# Designing a minibinder against Gordonia WhiB

The target is the transcriptional regulator WhiB from Gordonia sp. 852002-10350_SCH5691597.

Target sequence: MPKLPEWIADAPCSQADPELFFPEAHESRANVALAKRVCAACPVRQECLEWALDRGEKFGIYGGLTATQRRKVLRQRAKEAA

Starting binder: LSVRRVIRSFRRFFFRFSREDLGLSEEEAERLWRETLEAVLRALEREGIGDELESSEEKERLVSRLRRNFEIYAARFLREKSS

Predicted starting complex, target first:
């Protein structure tokens, strides 16, 4: 079981519908923009992003980045680590 | 691969985590699980996802949704405890 991240209690997304952060084919672009605005205001945004990157989250918005954007970050980091 | 089986397996791990790692009472852990499950089931119904999972990707997505909903609802509890 993954551990509950220590920083999550400080995240303003804890006051929002968690499904807002899973904007798949059935979600509007407005929902993606709203999720990103919530993350942009988050004081622990970077910690959230690093948590998602460390555990390879394939879905959802973490730290203001979509899954596609996070995949790009991981590819760039792997390239720099080589 | 069935949605109900995945949910049942996940419940066991997160209920134990809620009691042992978060220190929640049985009532609090049950409430946290119920909120988490209701939110995920509502989303699955909205997307037309039935009981059968056809791929490991569908299973991974379900686990990811369960985990995120749990983390968010748990964070609400942690915030209240620190205030």
């Amino acid at each position: 079981m993954p551990k509950l991240p220590e920083w999550i209690a400080d995240a303003p997304c804890s006051q929002a519908d968690p499904e807002l952060f899973f904007p798949e084919a059935h979600e509007s672009r407005a929902n993606v923009a709203l999720a990103k605005r919530v993350c942009a205001a988050c004081p622990v945004r970077q910690e959230c992003l690093e948590w998602a990157l460390d555990r390879g989250e394939k879905f959802g918005i973490y730290g203001g980045l979509t899954a596609t954007q996070r995949r790009k970050v991981l590819r760039q980091r792997a390239k720099e680590a080589a | 691969l069935s949605v109900r089986r995945v949910i049942r397996s996940f419940r066991r791990f997160f209920f134990r985590f809620s009691r042992e790692d978060l220190g929640l009472s049985e009532e609090e852990a049950e409430r946290l699980w119920r909120e988490t499950l209701e939110a995920v089931l509502r989303a699955l119904e909205r997307e037309g996802i039935g009981d059968e999972l056809e791929s490991s990707e569908e299973k991974e997505r379900l686990v990811s949704r369960l985990r995120r909903n749990f983390e968010i609802y748990a964070a609400r509890f942690l915030r209240e405890k620190s205030s």

Every structure and binding effect described here is computed, and none is measured.

## Trial 1: F14M

Binder F14, in helix 1, makes no steady contact with the target. The short version for F14M: likely little change in binding. Methionine also finds no lasting partner, which may explain the tie. The starting design remains the parent, the best design so far.

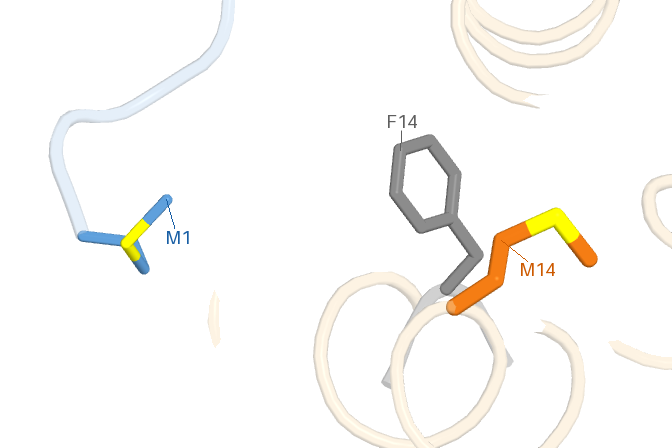
F14M near target M1, with the old side chain gray, the new one orange and target residues blue. Only one of the repeated predictions is pictured each time, with dashes for its possible hydrogen bonds; the text goes by what most predictions agree on, which may be fewer bonds.

## Trial 2: I72S/R76N

In binder helix 3, I72 rests against target C13, S14 and P18, while R76 hydrogen-bonds to the backbone of target S14 and A16. With I72S/R76N, the design is likely a poorer binder than the parent. It cannot be placed reliably on the target. Serine probably offers too little nonpolar surface, and asparagine may be too short to reach the backbone. The parent stays.

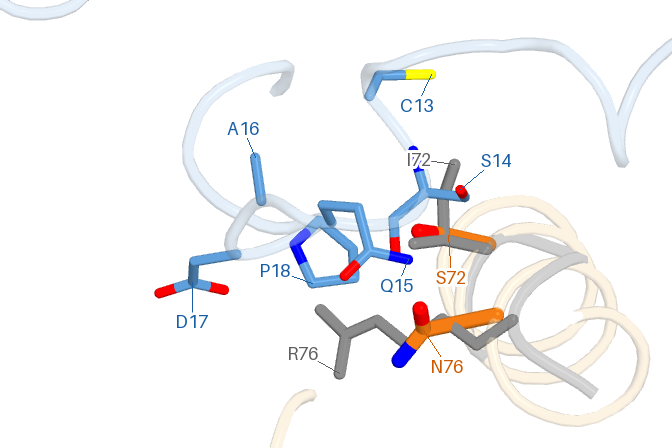
I72S/R76N overlaid on the parent's pose, with target C13 through P18.

## Trial 3: A39E/I72A

Binder A39, in helix 2, has no steady partner, and I72 covers target C13, S14 and P18. Relative to the parent, predicted binding deteriorates. The pose is again uncertain, and the pair is dropped. Two losses with a smaller residue at 72 suggest that its bulk matters, though the added negative charge could also contribute.

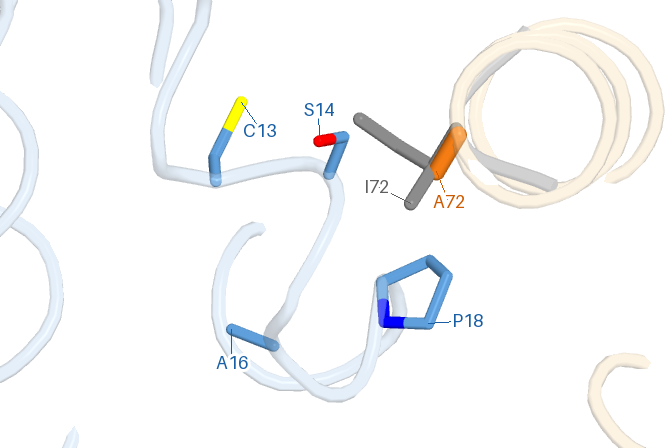
I72A overlaid on the parent's pose, with target C13, S14, A16 and P18.

## Trial 4: A39V/R68N

Alongside the mutation at A39, this trial replaces binder R68, which lies against target F22 and Y62 and hydrogen-bonds to the backbone of target I61. In short, binding is likely worse. No dependable pose emerges. Asparagine plausibly lacks the length to pass the rings and reach the backbone, but valine's share is unknown. The parent stays.

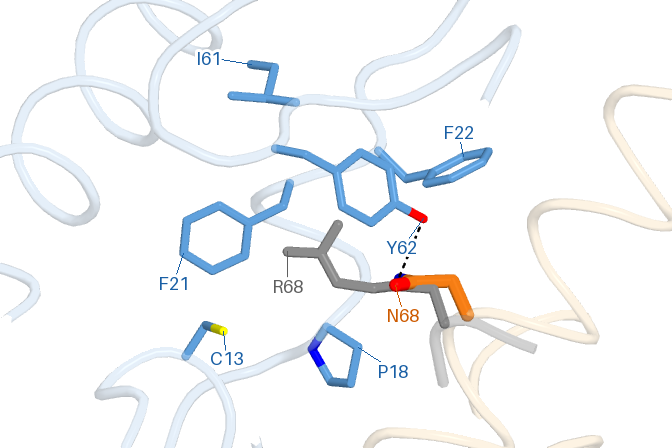
R68N with target F21, F22, I61 and Y62.

## Trial 5: F13M/E71W

Binder F13 touches target M1, and binder E71 contacts target L4 and forms a salt bridge with target R55. This variant is predicted to be on par with the parent. M13 keeps the contact, while W71 trades the salt bridge for packing against target L4, I8 and W51. Nonpolar contact may offset the lost charge pair. Neither mutation is kept.

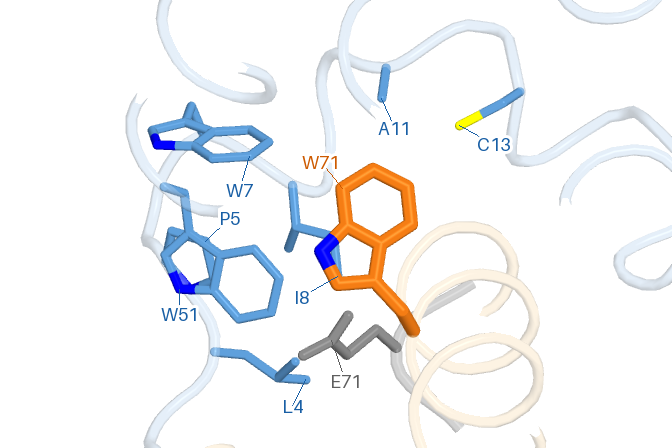
E71W with target L4, I8 and W51.

## Trial 6: F13R/A39R

Arginine replaces both binder F13, which touches target M1, and the unengaged A39. Against the parent, predicted binding improves. R13 only grazes target M1, but R39 forms a salt bridge with target D17 and lies against target E19. A long, positive side chain suits this acidic patch, making R39 the plausible contributor, although it is not tested alone. This becomes the parent.

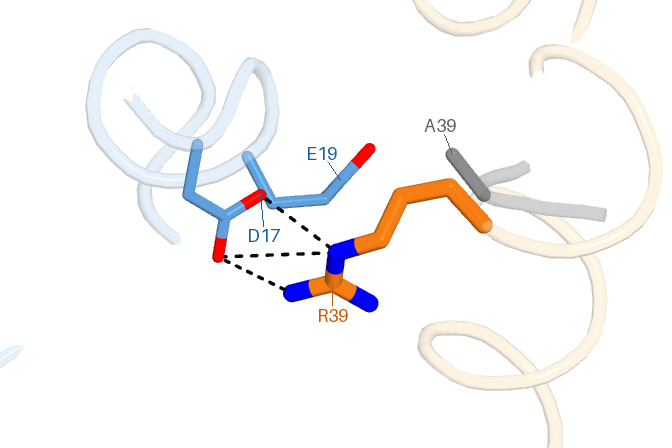
A39R with target D17 and E19.

## Trial 7: R65K/R68K

Binder R65 pairs with target E19 and touches target F22, while R68 meets the aromatic patch and the backbone of target I61. The short version: likely worse binding. K65 keeps the salt bridge and K68 still lies against the rings, but the backbone hydrogen bond disappears. Charge alone seems insufficient, perhaps because arginine's flat guanidinium group offers more ways to donate hydrogen bonds. Both arginines stay.

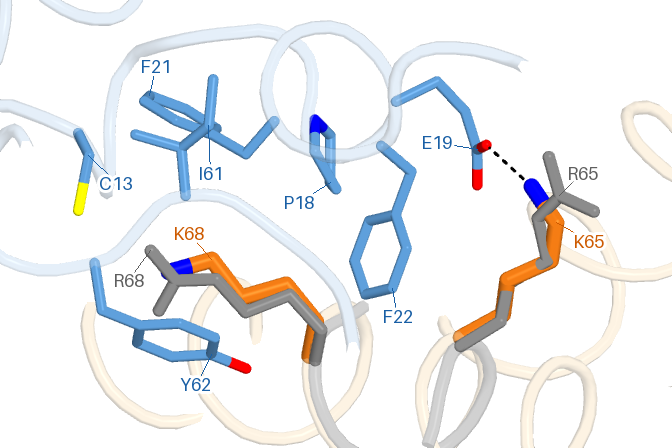
R65K/R68K with target E19, F21, F22, I61 and Y62.

## Trial 8: F17L

Binder F17, in helix 1, contacts target M1, K3 and L4. F17L is likely a better binder than the parent. Leucine keeps the first two contacts and gives up the third. Elsewhere, binder D21 meets target K3, binder R67 meets target M1, and binder E71 hydrogen-bonds to target Y62. The smaller side chain may let the target's N-terminus settle more comfortably. F17L is carried forward.

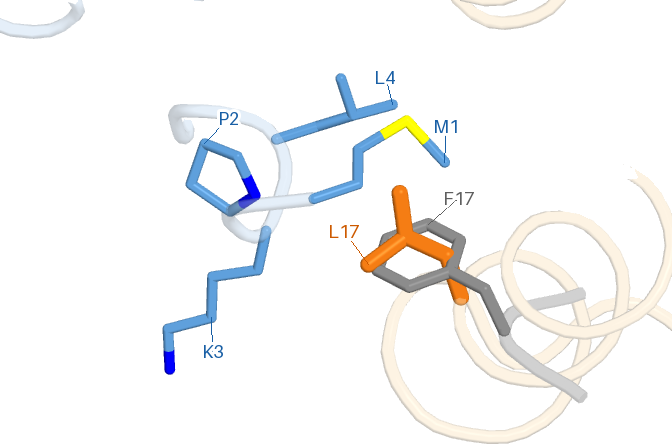
F17L with target M1, P2, K3 and L4.

## Trial 9: R65I/R79Y

Binder R65 forms a salt bridge with target E19, and binder R79 hydrogen-bonds to the backbone of target A9. Relative to the parent, predicted binding deteriorates sharply. The model finds no convincing pose. Isoleucine cannot pair with a carboxylate, and tyrosine may be too rigid to replace the backbone bond, so either could be responsible. The parent stays.

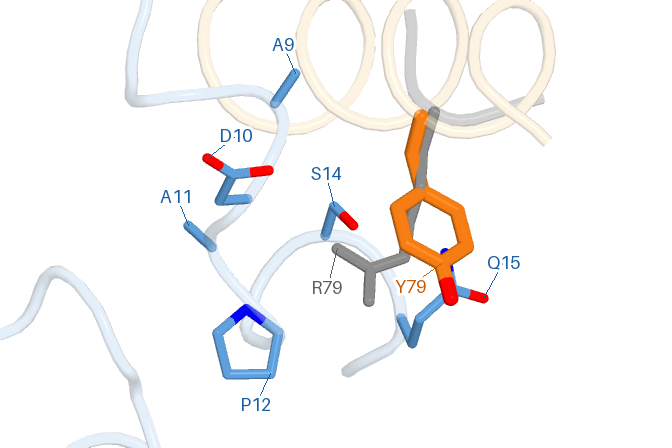
R79Y with target A9, D10 and S14.

## Trial 10: R61A/S64A

Binder R61 and S64 both touch target F22 and F59, and R61 also hydrogen-bonds to the backbone of target P23. In brief, binding is likely better. A61 retains only the contact with target F59, while A64 touches both rings. Small nonpolar side chains may fit these phenylalanines more snugly, and alanine also favors a helix. The pair enters the parent.

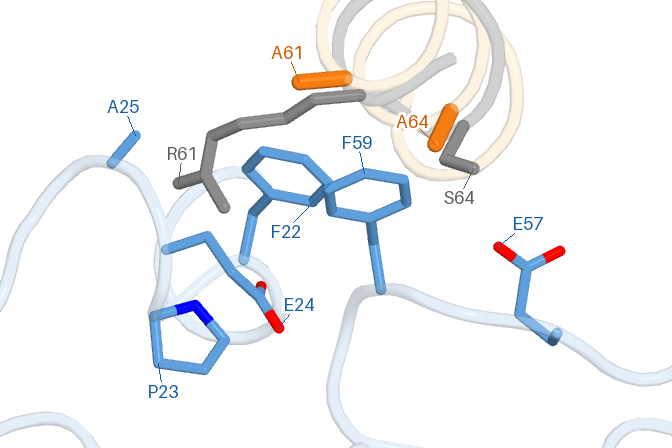
R61A/S64A with target F22, P23 and F59.

## Trial 11: A61L/N69Y

Binder A61 touches target F59, and binder N69 rests on target P18 and hydrogen-bonds to target E19. With A61L/N69Y, the design is likely a far poorer binder than the parent. Both larger residues touch more of the target, yet target E19 loses its hydrogen bond from position 69 and its salt bridge with binder R65. It gains one with binder R39, apparently too little to compensate. Crowding is a plausible cause, and the pair is dropped.

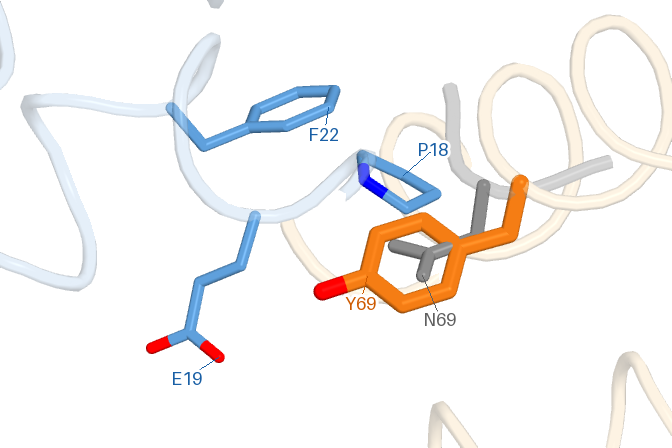
N69Y with target P18, E19 and F22.

## Trial 12: L1Q/F14A

Neither binder L1, at the chain's start, nor F14 has a steady target contact. Compared with the parent, predicted binding improves. Q1 remains unengaged and A14 only brushes target M1. Binder L17 regains target L4, while binder F70 loses it. These small shifts do not explain the gain. The variant becomes the parent.

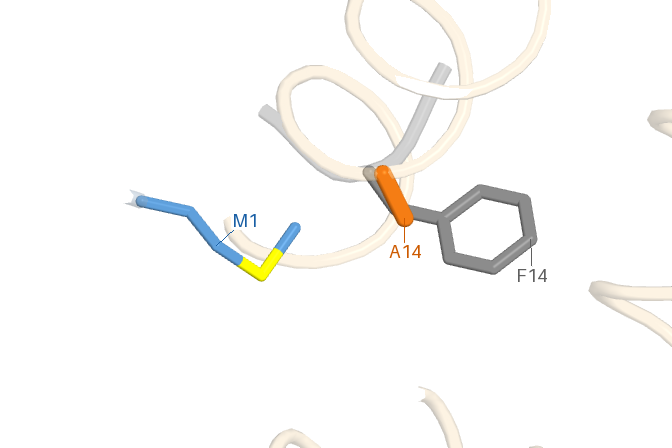
F14A with target M1.

## Trial 13: R39Y/E71Y

Binder R39 pairs with target D17. Binder E71 pairs with target R55, touches target W51 and hydrogen-bonds to target Y62. The short version: likely much worse binding. Y39 keeps a hydrogen bond to target D17 and Y71 gains nonpolar contacts, but both salt bridges go. Since E71W was tolerated in trial 5, suspicion falls more on losing R39, though the parents differ. The parent stays.

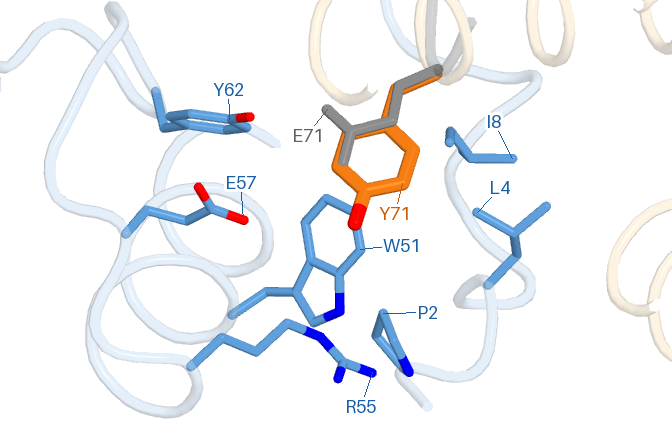
E71Y with target L4, I8, W51, R55 and Y62.

## Trial 14: F10W/E60K

Binder F10 touches target M1, and binder E60 touches target F59. This variant is predicted to bind far more poorly than the parent. W10 loses its contact, while K60 keeps its own. Lysine may be repelled by nearby target K58, which paired with E60 in the starting design, but the contacts do not account for so large a drop. Neither mutation is kept.

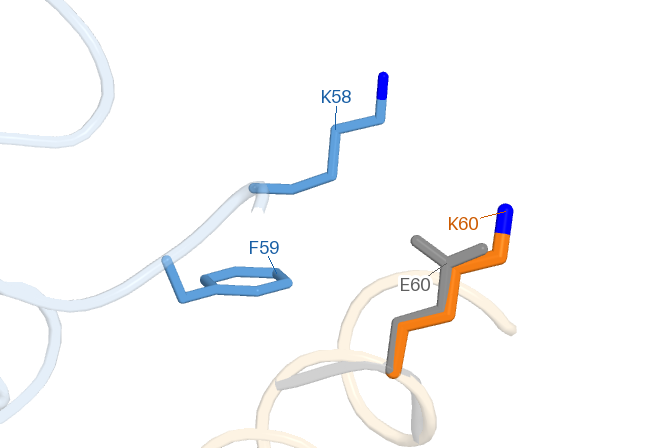
E60K with target K58 and F59.

## Trial 15: R68E/E71M

Binder R68 lies against target F21 and Y62 and bonds to the backbone of target I61, while binder E71 engages target W51, R55 and Y62. Relative to the parent, predicted binding falls steeply. No trustworthy pose remains. Glutamate cannot donate a hydrogen bond to a backbone carbonyl, and methionine cannot form a salt bridge, so the losses may compound. The parent stays.

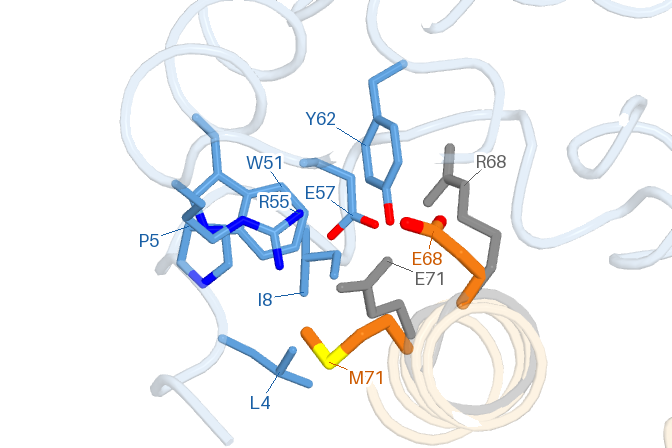
R68E/E71M overlaid on the parent's pose, with target W51, R55, E57 and Y62.

## Trial 16: D21S/R68K

Binder D21 touches target K3, and binder R68 again holds the backbone of target I61. In short, binding is likely much worse. S21 hardly reaches target K3. K68 keeps the ring contacts but loses the backbone bond, and binder E71 separates from target Y62. The echo of trial 7 suggests that lysine is a poor substitute here, though D21S may add to the loss. The parent stays.

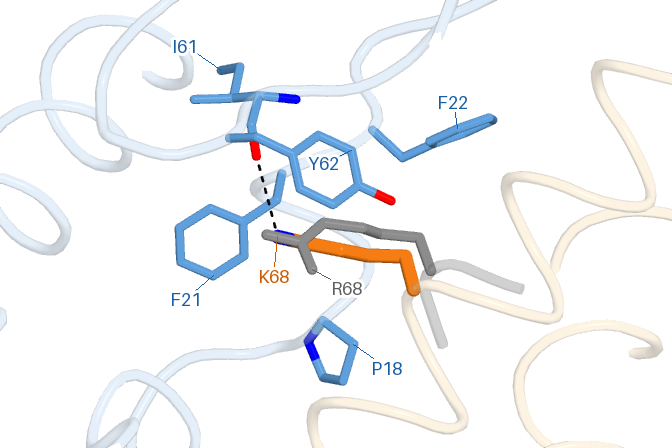
R68K with target F21, F22, I61 and Y62.

## What the target wants from a binder

The best design comes from trial 12 and carries L1Q/F13R/F14A/F17L/A39R/R61A/S64A. Its interface is modelled with confidence, and it is predicted to bind far better than the starting design.

Final binder: QSVRRVIRSFRRRAFRLSREDLGLSEEEAERLWRETLERVLRALEREGIGDELESSEEKEALVARLRRNFEIYAARFLREKSS

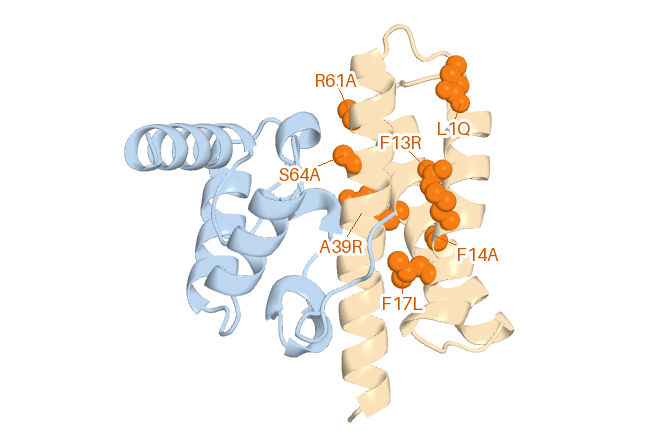
The final complex, with the target pale blue, the binder pale orange and side chains that differ from the start as orange spheres.

Binder helix 3 carries most of the interface. The predictions favor arginine at 68 to reach the backbone of target I61, and a sizeable nonpolar residue at 72 against target C13, S14, P18 and F21. They also favor keeping binder R76 and R79, which hydrogen-bond to the backbone of the target's first helical stretch.

The acidic patch at target D17 and E19 appears to suit binder R39, R65 and N69. Target F22 and F59 appear to prefer alanines at binder 61 and 64, and the target's N-terminus prefers leucine to phenylalanine at binder 17. Binder E71 pairs with target R55, although tryptophan was tolerated there in an earlier parent.

The predictions discourage replacing R68, even with lysine, shrinking I72, adding bulk at 61 and 69, and possibly placing a positive charge at 60. Apart from F17L, these preferences rest on paired mutations, so each position's role remains an inference.